# Side-chain swaps in an antibody Fv against a MazG domain

The target is a Bacillales protein annotated as containing the putative catalytic core domain of the NTP pyrophosphohydrolase MazG. Its sequence may represent only one domain.

Target: MHQVNKAVFEERERQNEKWGRQKHSYLRWYTILGEEVGEVAEALQQDMVNAKSTDADDLYKELIQVAAVASAFAEQVKSESKR

Starting Fv: VH: EVQLVQSGPELKKPGASVKVSCKASGYSFKNSLMNWVRQAPGQGLEWMGWILTNIRKTTYADDFKGRFVFSLDTSVSTAYLQISSLKAEDTAVYYCERYSRGGNWGQGTLVTVSS VL: DIQVTQSPSSLSASVGDRVTITCITSTDIGYLLNWYQQKPGKVPKLLISGADNLLPGVPSRFSGSGSGTDFTLTISSLQPEDVATYYCLQDASDPWTFGQGTKVEIK

Co-folded model of the target and the binder:
């Protein structure tokens, strides 16, 4: 658990370096998140089709990106709700 | 590289139909949102609506309800705009636009409606 | 529907000038305003999302500011390649609404 959560934190830092502090409409956040989930689905299809042992690093990386986007989106929602 | 490649220009008569295509590459098309935007000659940009590519949910601006239909073929990562009962005032460039962090535009499709 | 009034409709400035373009909305939209650039004969390009989020690859001389009903796009030092029409777009409420555009030219 701790090691994966650290990876999410590090991915958030990398995205902030590329995109800066992100502030988007909730619909735009939704579409960003949806595209990342689509990358997970593509990684799963590659693993099933190739018959080779799955490269767990590709699936793991995509899942970390999904978690990082969801984390950033949730942070914005929380900051705007004052809860 | 994200690319949106649209079909070529169309010359149509009033009353005909046209189907504009927008082929996407370089990102996960199946879980995204595609905007459609119109620009009449010499005019500004006009939002037509969007489609969510996973569930095919659509929203149209009021002026585009009825004759304008968004659709998809996810097997070839392509979005479509169909316009029926074409009128002279439908003459415009029609753009597809990926609504995401990066915001990417197709090159536009000129539809000319002339007697 | 949310009305978006963009001003000025056109402007002419010298290379190096600071250029300011304004969009005013008929209701409070928070920060949900985007800026697009359309160079002559070219397709539009997203410059700024969410009022002030500069997209990667957009020159740092571009900036956005504002919230609520008043929004500003600023070009700190106008360059020849900035000749374009600029549009704002509110994506806070359906239908989404473009401003009328601001044509920027070099003197």
């Amino acid at each position: 658990m701790h090691q994966v959560n650290k990876a999410v934190f590090e991915e958030r830092e990398r995205q902030n370096e590329k995109w800066g502090r992100q502030k988007h409409s909730y619909l735009r956040w939704y579409t960003i998140l949806g595209e990342e989930v689509g990358e997970v689905a593509e990684a799963l299809q590659q693993d099933m089709v190739n018959a080779k042992s799955t490269d767990a690093d590709d699936l793991y990386k995509e899942l970390i990106q999904v978690a990082a986007v969801a984390s950033a989106f949730a942070e914005q929602v929380k900051s705007e709700s004052k809860r | 590289e994200v690319q949106l490649v649209q079909s070529g220009p169309e010359l149509k008569k009033p009353g005909a139909s046209v189907k504009v295509s927008c082929k996407a590459s370089g990102y996960s098309f199946k879980n995204s949102l595609m905007n459609w935007v119109r620009q009449a000659p010499g005019q500004g940009l006009e939002w037509m609506g969007w489609i969510l590519t996973n569930i095919r949910k659509t929203t149209y601006a009021d002026d585009f309800k009825g004759r304008f239909v968004f659709s998809l073929d996810t097997s070839v990562s392509t979005a479509y705009l169909q316009i029926s009962s074409l009128k002279a005032e439908d003459t415009a460039v029609y753009y597809c636009e990926r609504y995401s962090r990066g915001g990417n535009w197709g090159q536009g499709t000129l539809v000319t409606v002339s007697s | 529907d949310i009305q978006v009034t963009q001003s000025p409709s056109s402007l002419s400035a010298s290379v190096g000038d600071r250029v300011t373009i304004t969009c005013i909305t008929s209701t409070d939209i928070g920060y949900l305003l985007n800026w697009y650039q359309q160079k002559p004969g070219k397709v539009p390009k997203l410059l700024i999302s969410g009022a002030d989020n500069l997209l990667p690859g957009v020159p740092s001389r571009f900036s956005g500011s504002g919230s609520g009903t008043d929004f500003t796009l600023t070009i700190s030092s106008l360059q020849p390649e900035d000749v374009a029409t600029y549009y704002c777009l509110q994506d806070a409420s359906d239908p989404w609404t473009f401003g009328q555009g601001t044509k920027v030219e070099i003197k």

The site spans helical surfaces and a loop from G20 to S25. It includes nonpolar W19 and L27, basic K23 and R28, and acidic E35, E39 and E42. Binder residues carry the prefix VH or VL, and unprefixed residues are the target's. Numbering is sequential along each chain and follows no antibody scheme.

All structures and effects here are model predictions, unverified by experiment. Each variant is compared with the parent sequence, the best design up to that point.

## VL W96F

VL W96, in CDR-L3, rests against L27. With phenylalanine, predicted binding is stronger, and this variant becomes the parent sequence. The smaller ring only grazes L27, while VL L32 reaches H24 and VL N53 hydrogen-bonds to the backbone of W19 and R21. VL N34 loses its bond to R28. Less bulk may let the light chain settle against the target's loop.

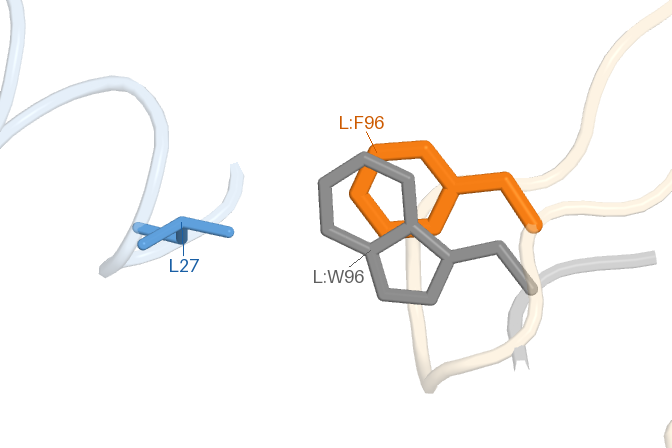
VL W96F beside L27, with the old side chain in gray, the new one in orange and target residues in blue. The close-ups each come from a single predicted structure, whose polar contacts are dashed; the discussion ignores those that don't recur across predictions.

## VL Y31E/L33I/A92S

VL Y31 touches K23 and hydrogen-bonds to Q76 and E80, whereas VL L33 and VL A92 make no lasting contact. Computed binding is essentially unchanged, so the parent sequence stays. VL E31 forms a salt bridge with K23, which may offset the lost hydrogen bonds.

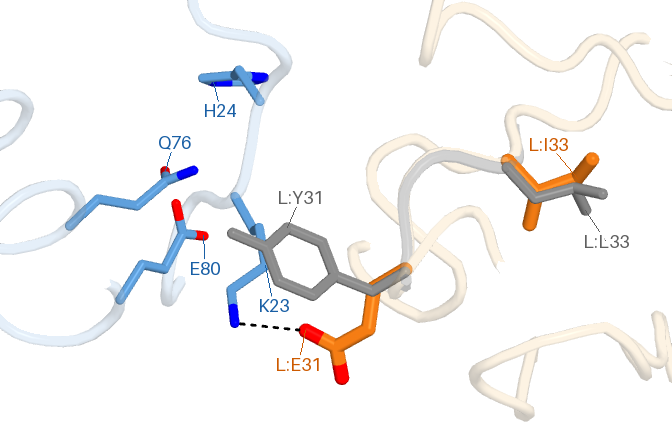
VL Y31E/L33I with K23, H24, Q76 and E80.

## VH S32A/R98S

VH S32 lies against E35, and VH R98 forms a salt bridge with it. The variant is strongly disfavored by the calculation. Neither replacement reaches E35, and VH S28 and VH N31 also lose contact with it. Leaving this carboxylate without its positive partner is a likely cause, though the swaps are not tested separately.

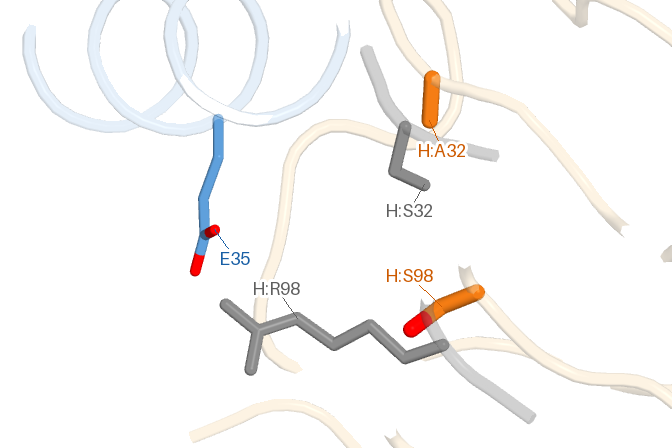
VH S32A/R98S with E35.

## VH G102R and VL N34E/N53Q

VH G102 brushes W19, VL N34 brushes R28, and VL N53 bonds to the backbone of W19 and R21. Computed binding goes down. VL E34 gains a salt bridge with R28, but VH R102, lying on W19, brings positive charge near K18. VL Q53 trades the backbone bonds for contact with K23. Repulsion and lost bonds may outweigh the new ion pair.

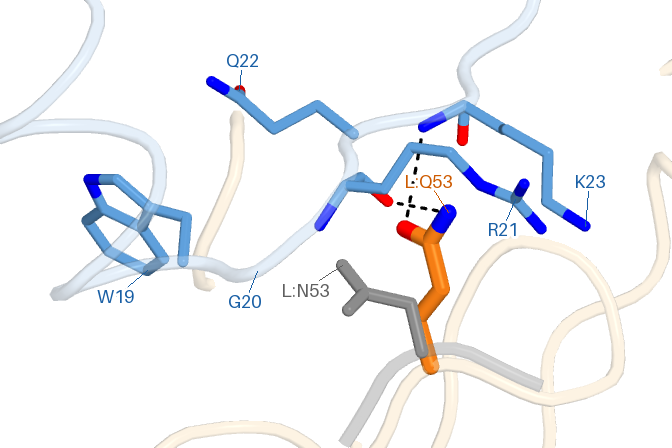
VL N53Q with the stretch from W19 to K23.

## VH S28A/L33I and VL D52N

VH S28 contacts E35, G38 and E39, VH L33 covers L27 and T31, and VL D52 pairs with K23. The result is a large predicted loss. VH A28 and VH I33 keep most of their contacts, although the backbone bond to E39 goes. Neutral VL N52 releases K23, and VL Y31 loses its hydrogen bonds. The missing charge pair is a plausible contributor.

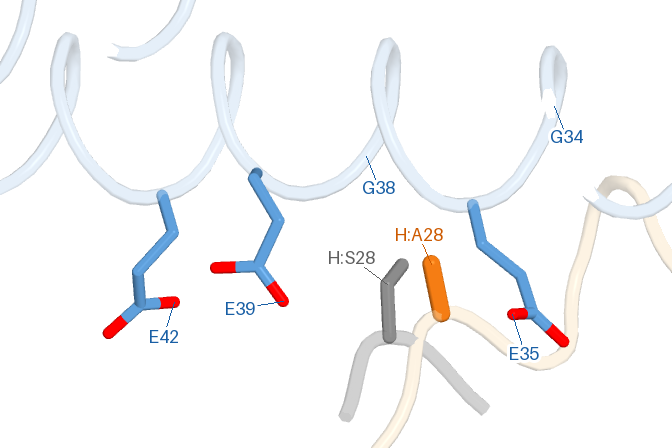
VH S28A with G34, E35, G38, E39 and E42.

## VL D52E/N53Y

In CDR-L2, VL D52 holds K23 while VL N53 bonds to the target backbone. This pair of swaps comes out behind in the prediction. VL E52 keeps the charge but not the salt bridge, and VL Y53 lies along R21 to K23 without the backbone bonds. Short polar side chains seem to fit this loop better.

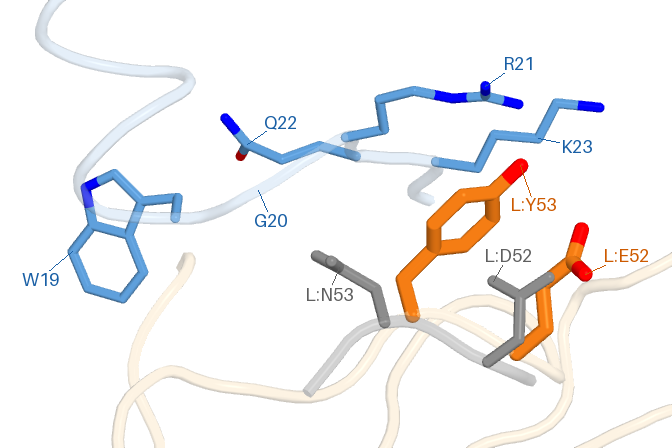
VL D52E/N53Y with the stretch from W19 to K23.

## VH G102A and VL D94E

VH G102 has only marginal contact with W19, and VL D94 has no persistent partner. The calculation favors the variant, and both swaps are carried forward. VH A102 sits against W19, while VL E94 just reaches L27. A methyl group on the indole could add nonpolar contact without the charge arginine brought, but either swap may contribute.

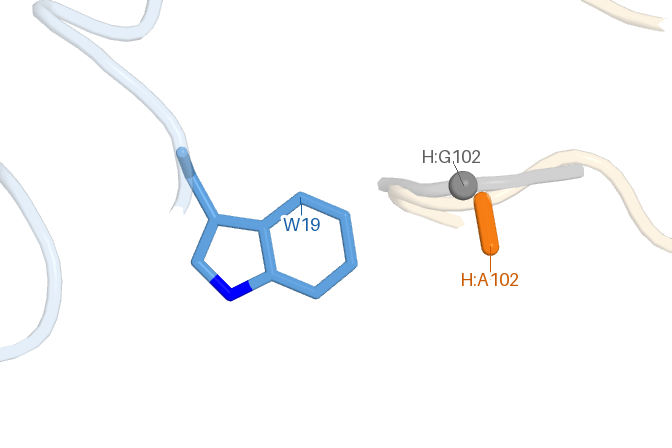
VH G102A beside W19.

## VH S28Q

VH S28, in CDR-H1, now contacts E35 and G38. Glutamine leaves predicted binding about level and is not adopted. It extends to E39 and hydrogen-bonds to E42, but such a bond may do little more than replace one to water.

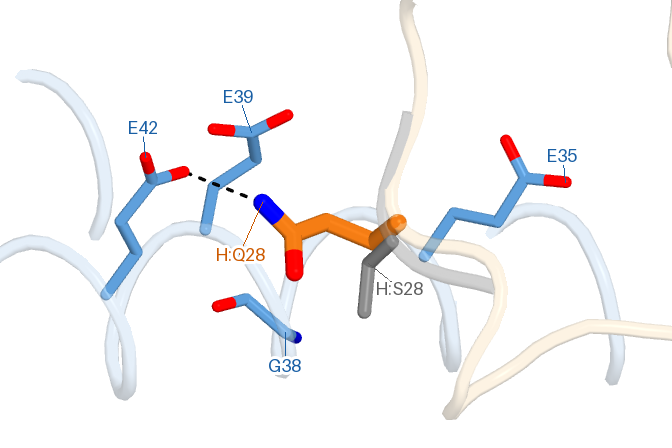
VH S28Q with E35, G38, E39 and E42.

## VH S28N

The same serine, against E35 and G38, becomes asparagine. The calculation shows no clear preference, and the parent sequence stands. VH N28 bonds to E42 and the G38 backbone. Again, added polar contacts here appear to be worth little alone.

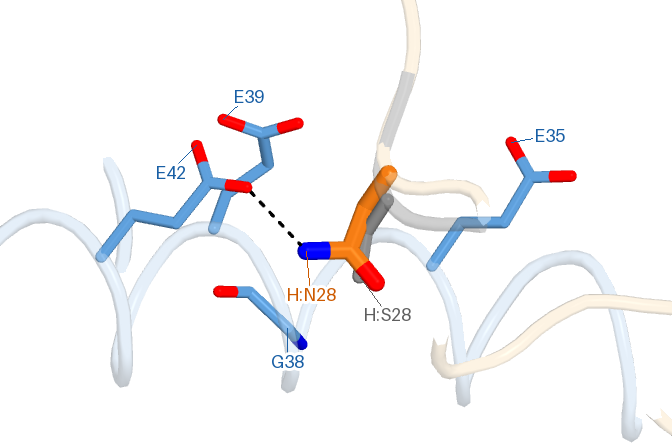
VH S28N with E35, G38, E39 and E42.

## VH Y27K

The ring of VH Y27 leans on E35. With lysine, predicted binding is weaker. VH K27 forms a salt bridge with E36, but E35 loses its contact with this position and with VH S28 and VH S32. The ring probably helps seat CDR-H1 in a way that a flexible, charged chain cannot.

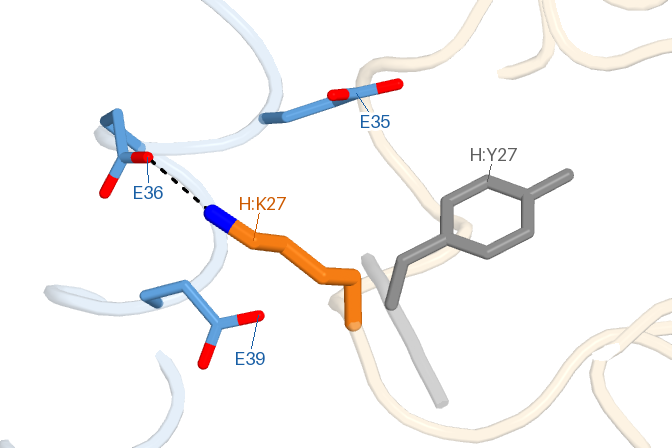
VH Y27K with E35, E36 and E39.

## VH L33K

VH L33 covers L27 and T31. Lysine sends computed binding sharply down, and the model cannot place the Fv reliably. No new contacts can be assigned, but burying a charge against this largely nonpolar patch would be costly.

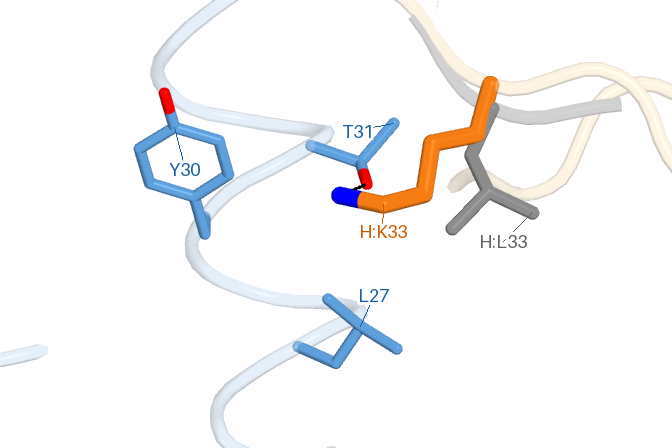
VH L33K with L27, Y30 and T31.

## VH L52W and VL Y31T

VH L52 skims Y30, while VL Y31 contacts K23, Q76 and E80. The variant falls far behind in the prediction. VH W52 reaches both L27 and Y30, but VL T31 retains only a faint touch on K23, and the salt bridge from VL D52 disappears. Unlike the earlier glutamate, threonine offers K23 no compensating charge. The bulky tryptophan may also contribute.

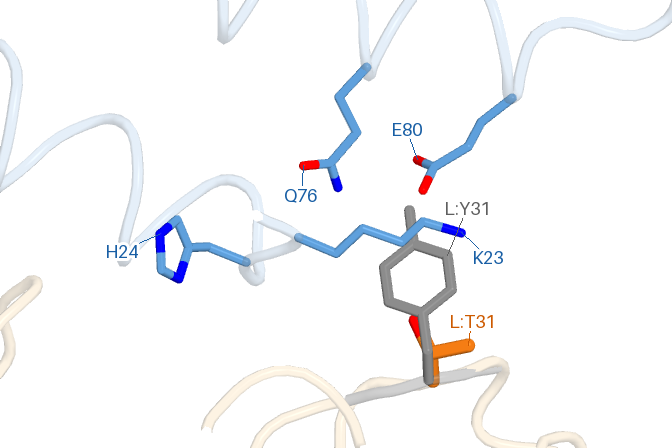
VL Y31T with K23, H24, Q76 and E80.

## VH N31S and VL N34Y/N53Y

VH N31 touches G34 and shares a backbone bond with E35. VL N34 is at the edge of R28, and VL N53 bonds to the W19 backbone. The swaps give a predicted loss. VH S31 preserves its contacts, VL Y34 bonds to R28, and VL Y53 bonds to the backbone of K18 and G20. These contacts do not explain the decline.

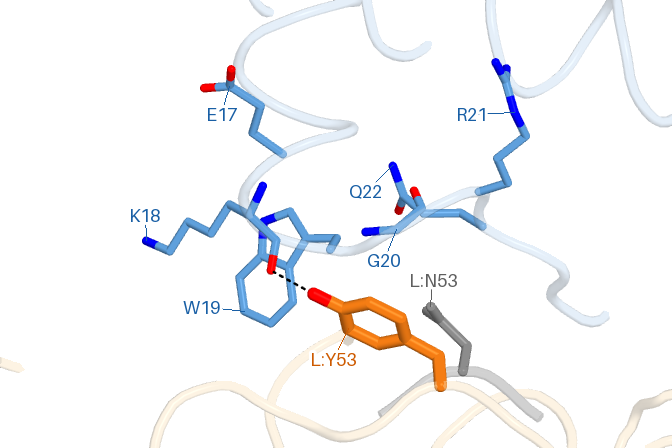
VL N53Y with the stretch from E17 to Q22.

## VH S28Q/T53I/S100N

VH S28 contacts E35 and G38, VH T53 has no regular partner, and the backbone of VH S100 bonds to R28. Computed binding goes up, and all three swaps enter the parent sequence. VH N100 keeps the backbone bond, touches I32 and hydrogen-bonds to E35. VH Q28 again reaches E42, and VH I53 stays off the target. Since VH S28Q alone is neutral, the asparagine is a plausible source of the gain, though it is not isolated.

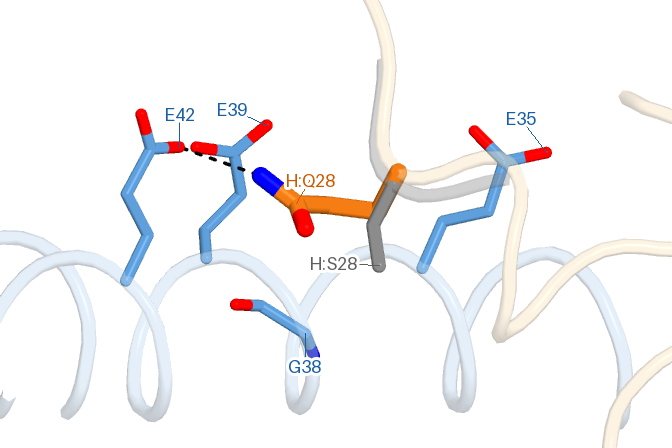
VH S28Q with E35, G38, E39 and E42.

## VH N54S/Y99R and VL L32A

VH Y99, in CDR-H3, lies on L27 and R28 and hydrogen-bonds to S25 and T31. VH N54 grazes Y30, and VL L32 contacts H24 and S25. Predicted binding is much weaker. VH R99 keeps only the contact with R28, setting like charges together, which probably accounts for part of the loss. VH S54 leaves Y30, and VL A32 leaves H24.

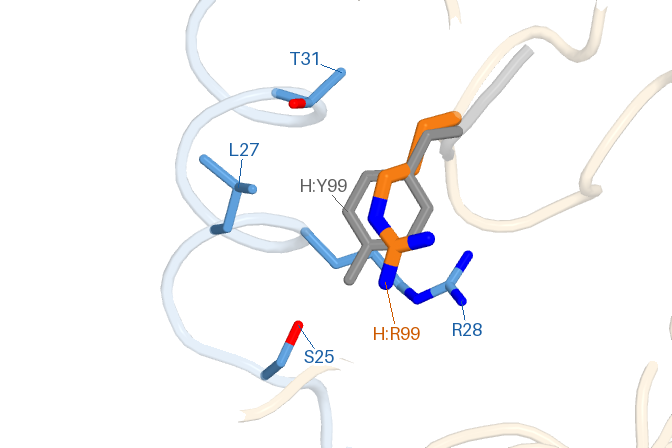
VH Y99R with S25, L27, R28 and T31.

## VH Y99D

This swap changes only VH Y99, with its links to S25, L27, R28 and T31. The calculation heavily disfavors aspartate and finds no dependable arrangement for the complex. A charge complementary to R28 is apparently no substitute for the ring's shape and reach.

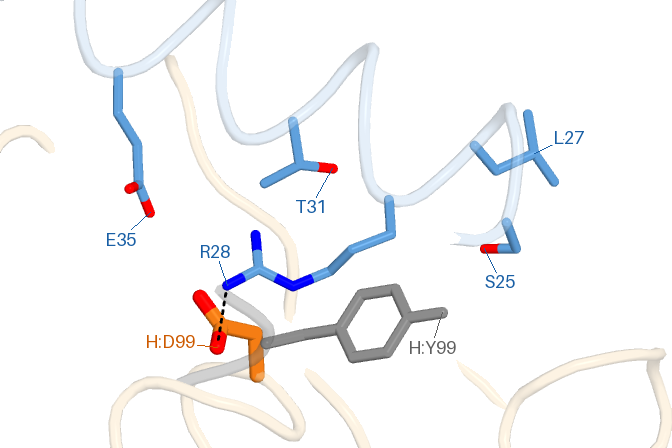
VH Y99D with S25, L27, R28, T31 and E35.

## VH S32P

VH S32 sits against E35. Proline brings a large predicted loss, although it touches both T31 and E35. The contacts give no explanation, but proline's constrained backbone and missing amide hydrogen may strain CDR-H1.

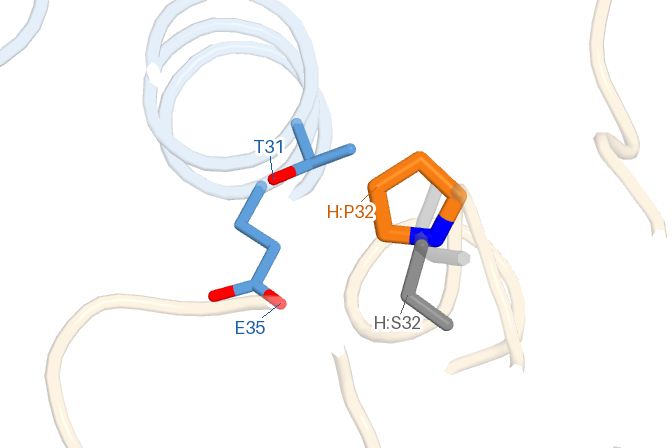
VH S32P with T31 and E35.

## The best design

The best design carries VH S28Q/T53I/S100N/G102A and VL D94E/W96F. It comes out far ahead of the start in the prediction, and its interface is modelled with confidence.

Final Fv: VH: EVQLVQSGPELKKPGASVKVSCKASGYQFKNSLMNWVRQAPGQGLEWMGWILINIRKTTYADDFKGRFVFSLDTSVSTAYLQISSLKAEDTAVYYCERYNRAGNWGQGTLVTVSS VL: DIQVTQSPSSLSASVGDRVTITCITSTDIGYLLNWYQQKPGKVPKLLISGADNLLPGVPSRFSGSGSGTDFTLTISSLQPEDVATYYCLQDASEPFTFGQGTKVEIK

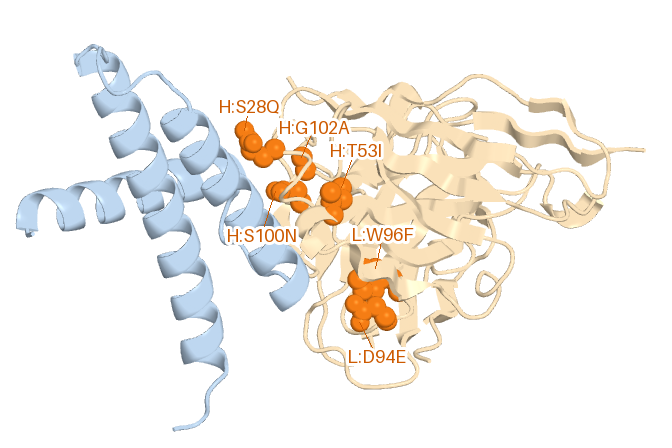
The final complex, with the target in pale blue, the binder in pale orange and side chains that differ from the start as orange spheres.

## What the predictions favor against this target

Around L27 and T31, the predictions favor nonpolar VH L33 and aromatic VH Y99, with phenylalanine rather than tryptophan at VL 96. E35 is best served by positive VH R98, the ring of VH Y27, small VH S32 and the amide of VH N100. W19 is met by VH R101 and a small, uncharged side chain at VH 102.

On the basic side, the best design pairs VL D52 with K23 and VL D91 with R28, while the short amide of VL N53 bonds to the target backbone. Every variant that breaks the bridge from VL D52 falls behind in the prediction, although each carries several swaps. VH 28 tolerates serine, asparagine or glutamine.

The predictions argue against lysine at VH 27 or VH 33, a charged replacement for VH Y99, proline at VH 32 and, less certainly, positive charge near K18. New salt bridges or hydrogen bonds do not by themselves raise computed binding, especially when they displace existing contacts.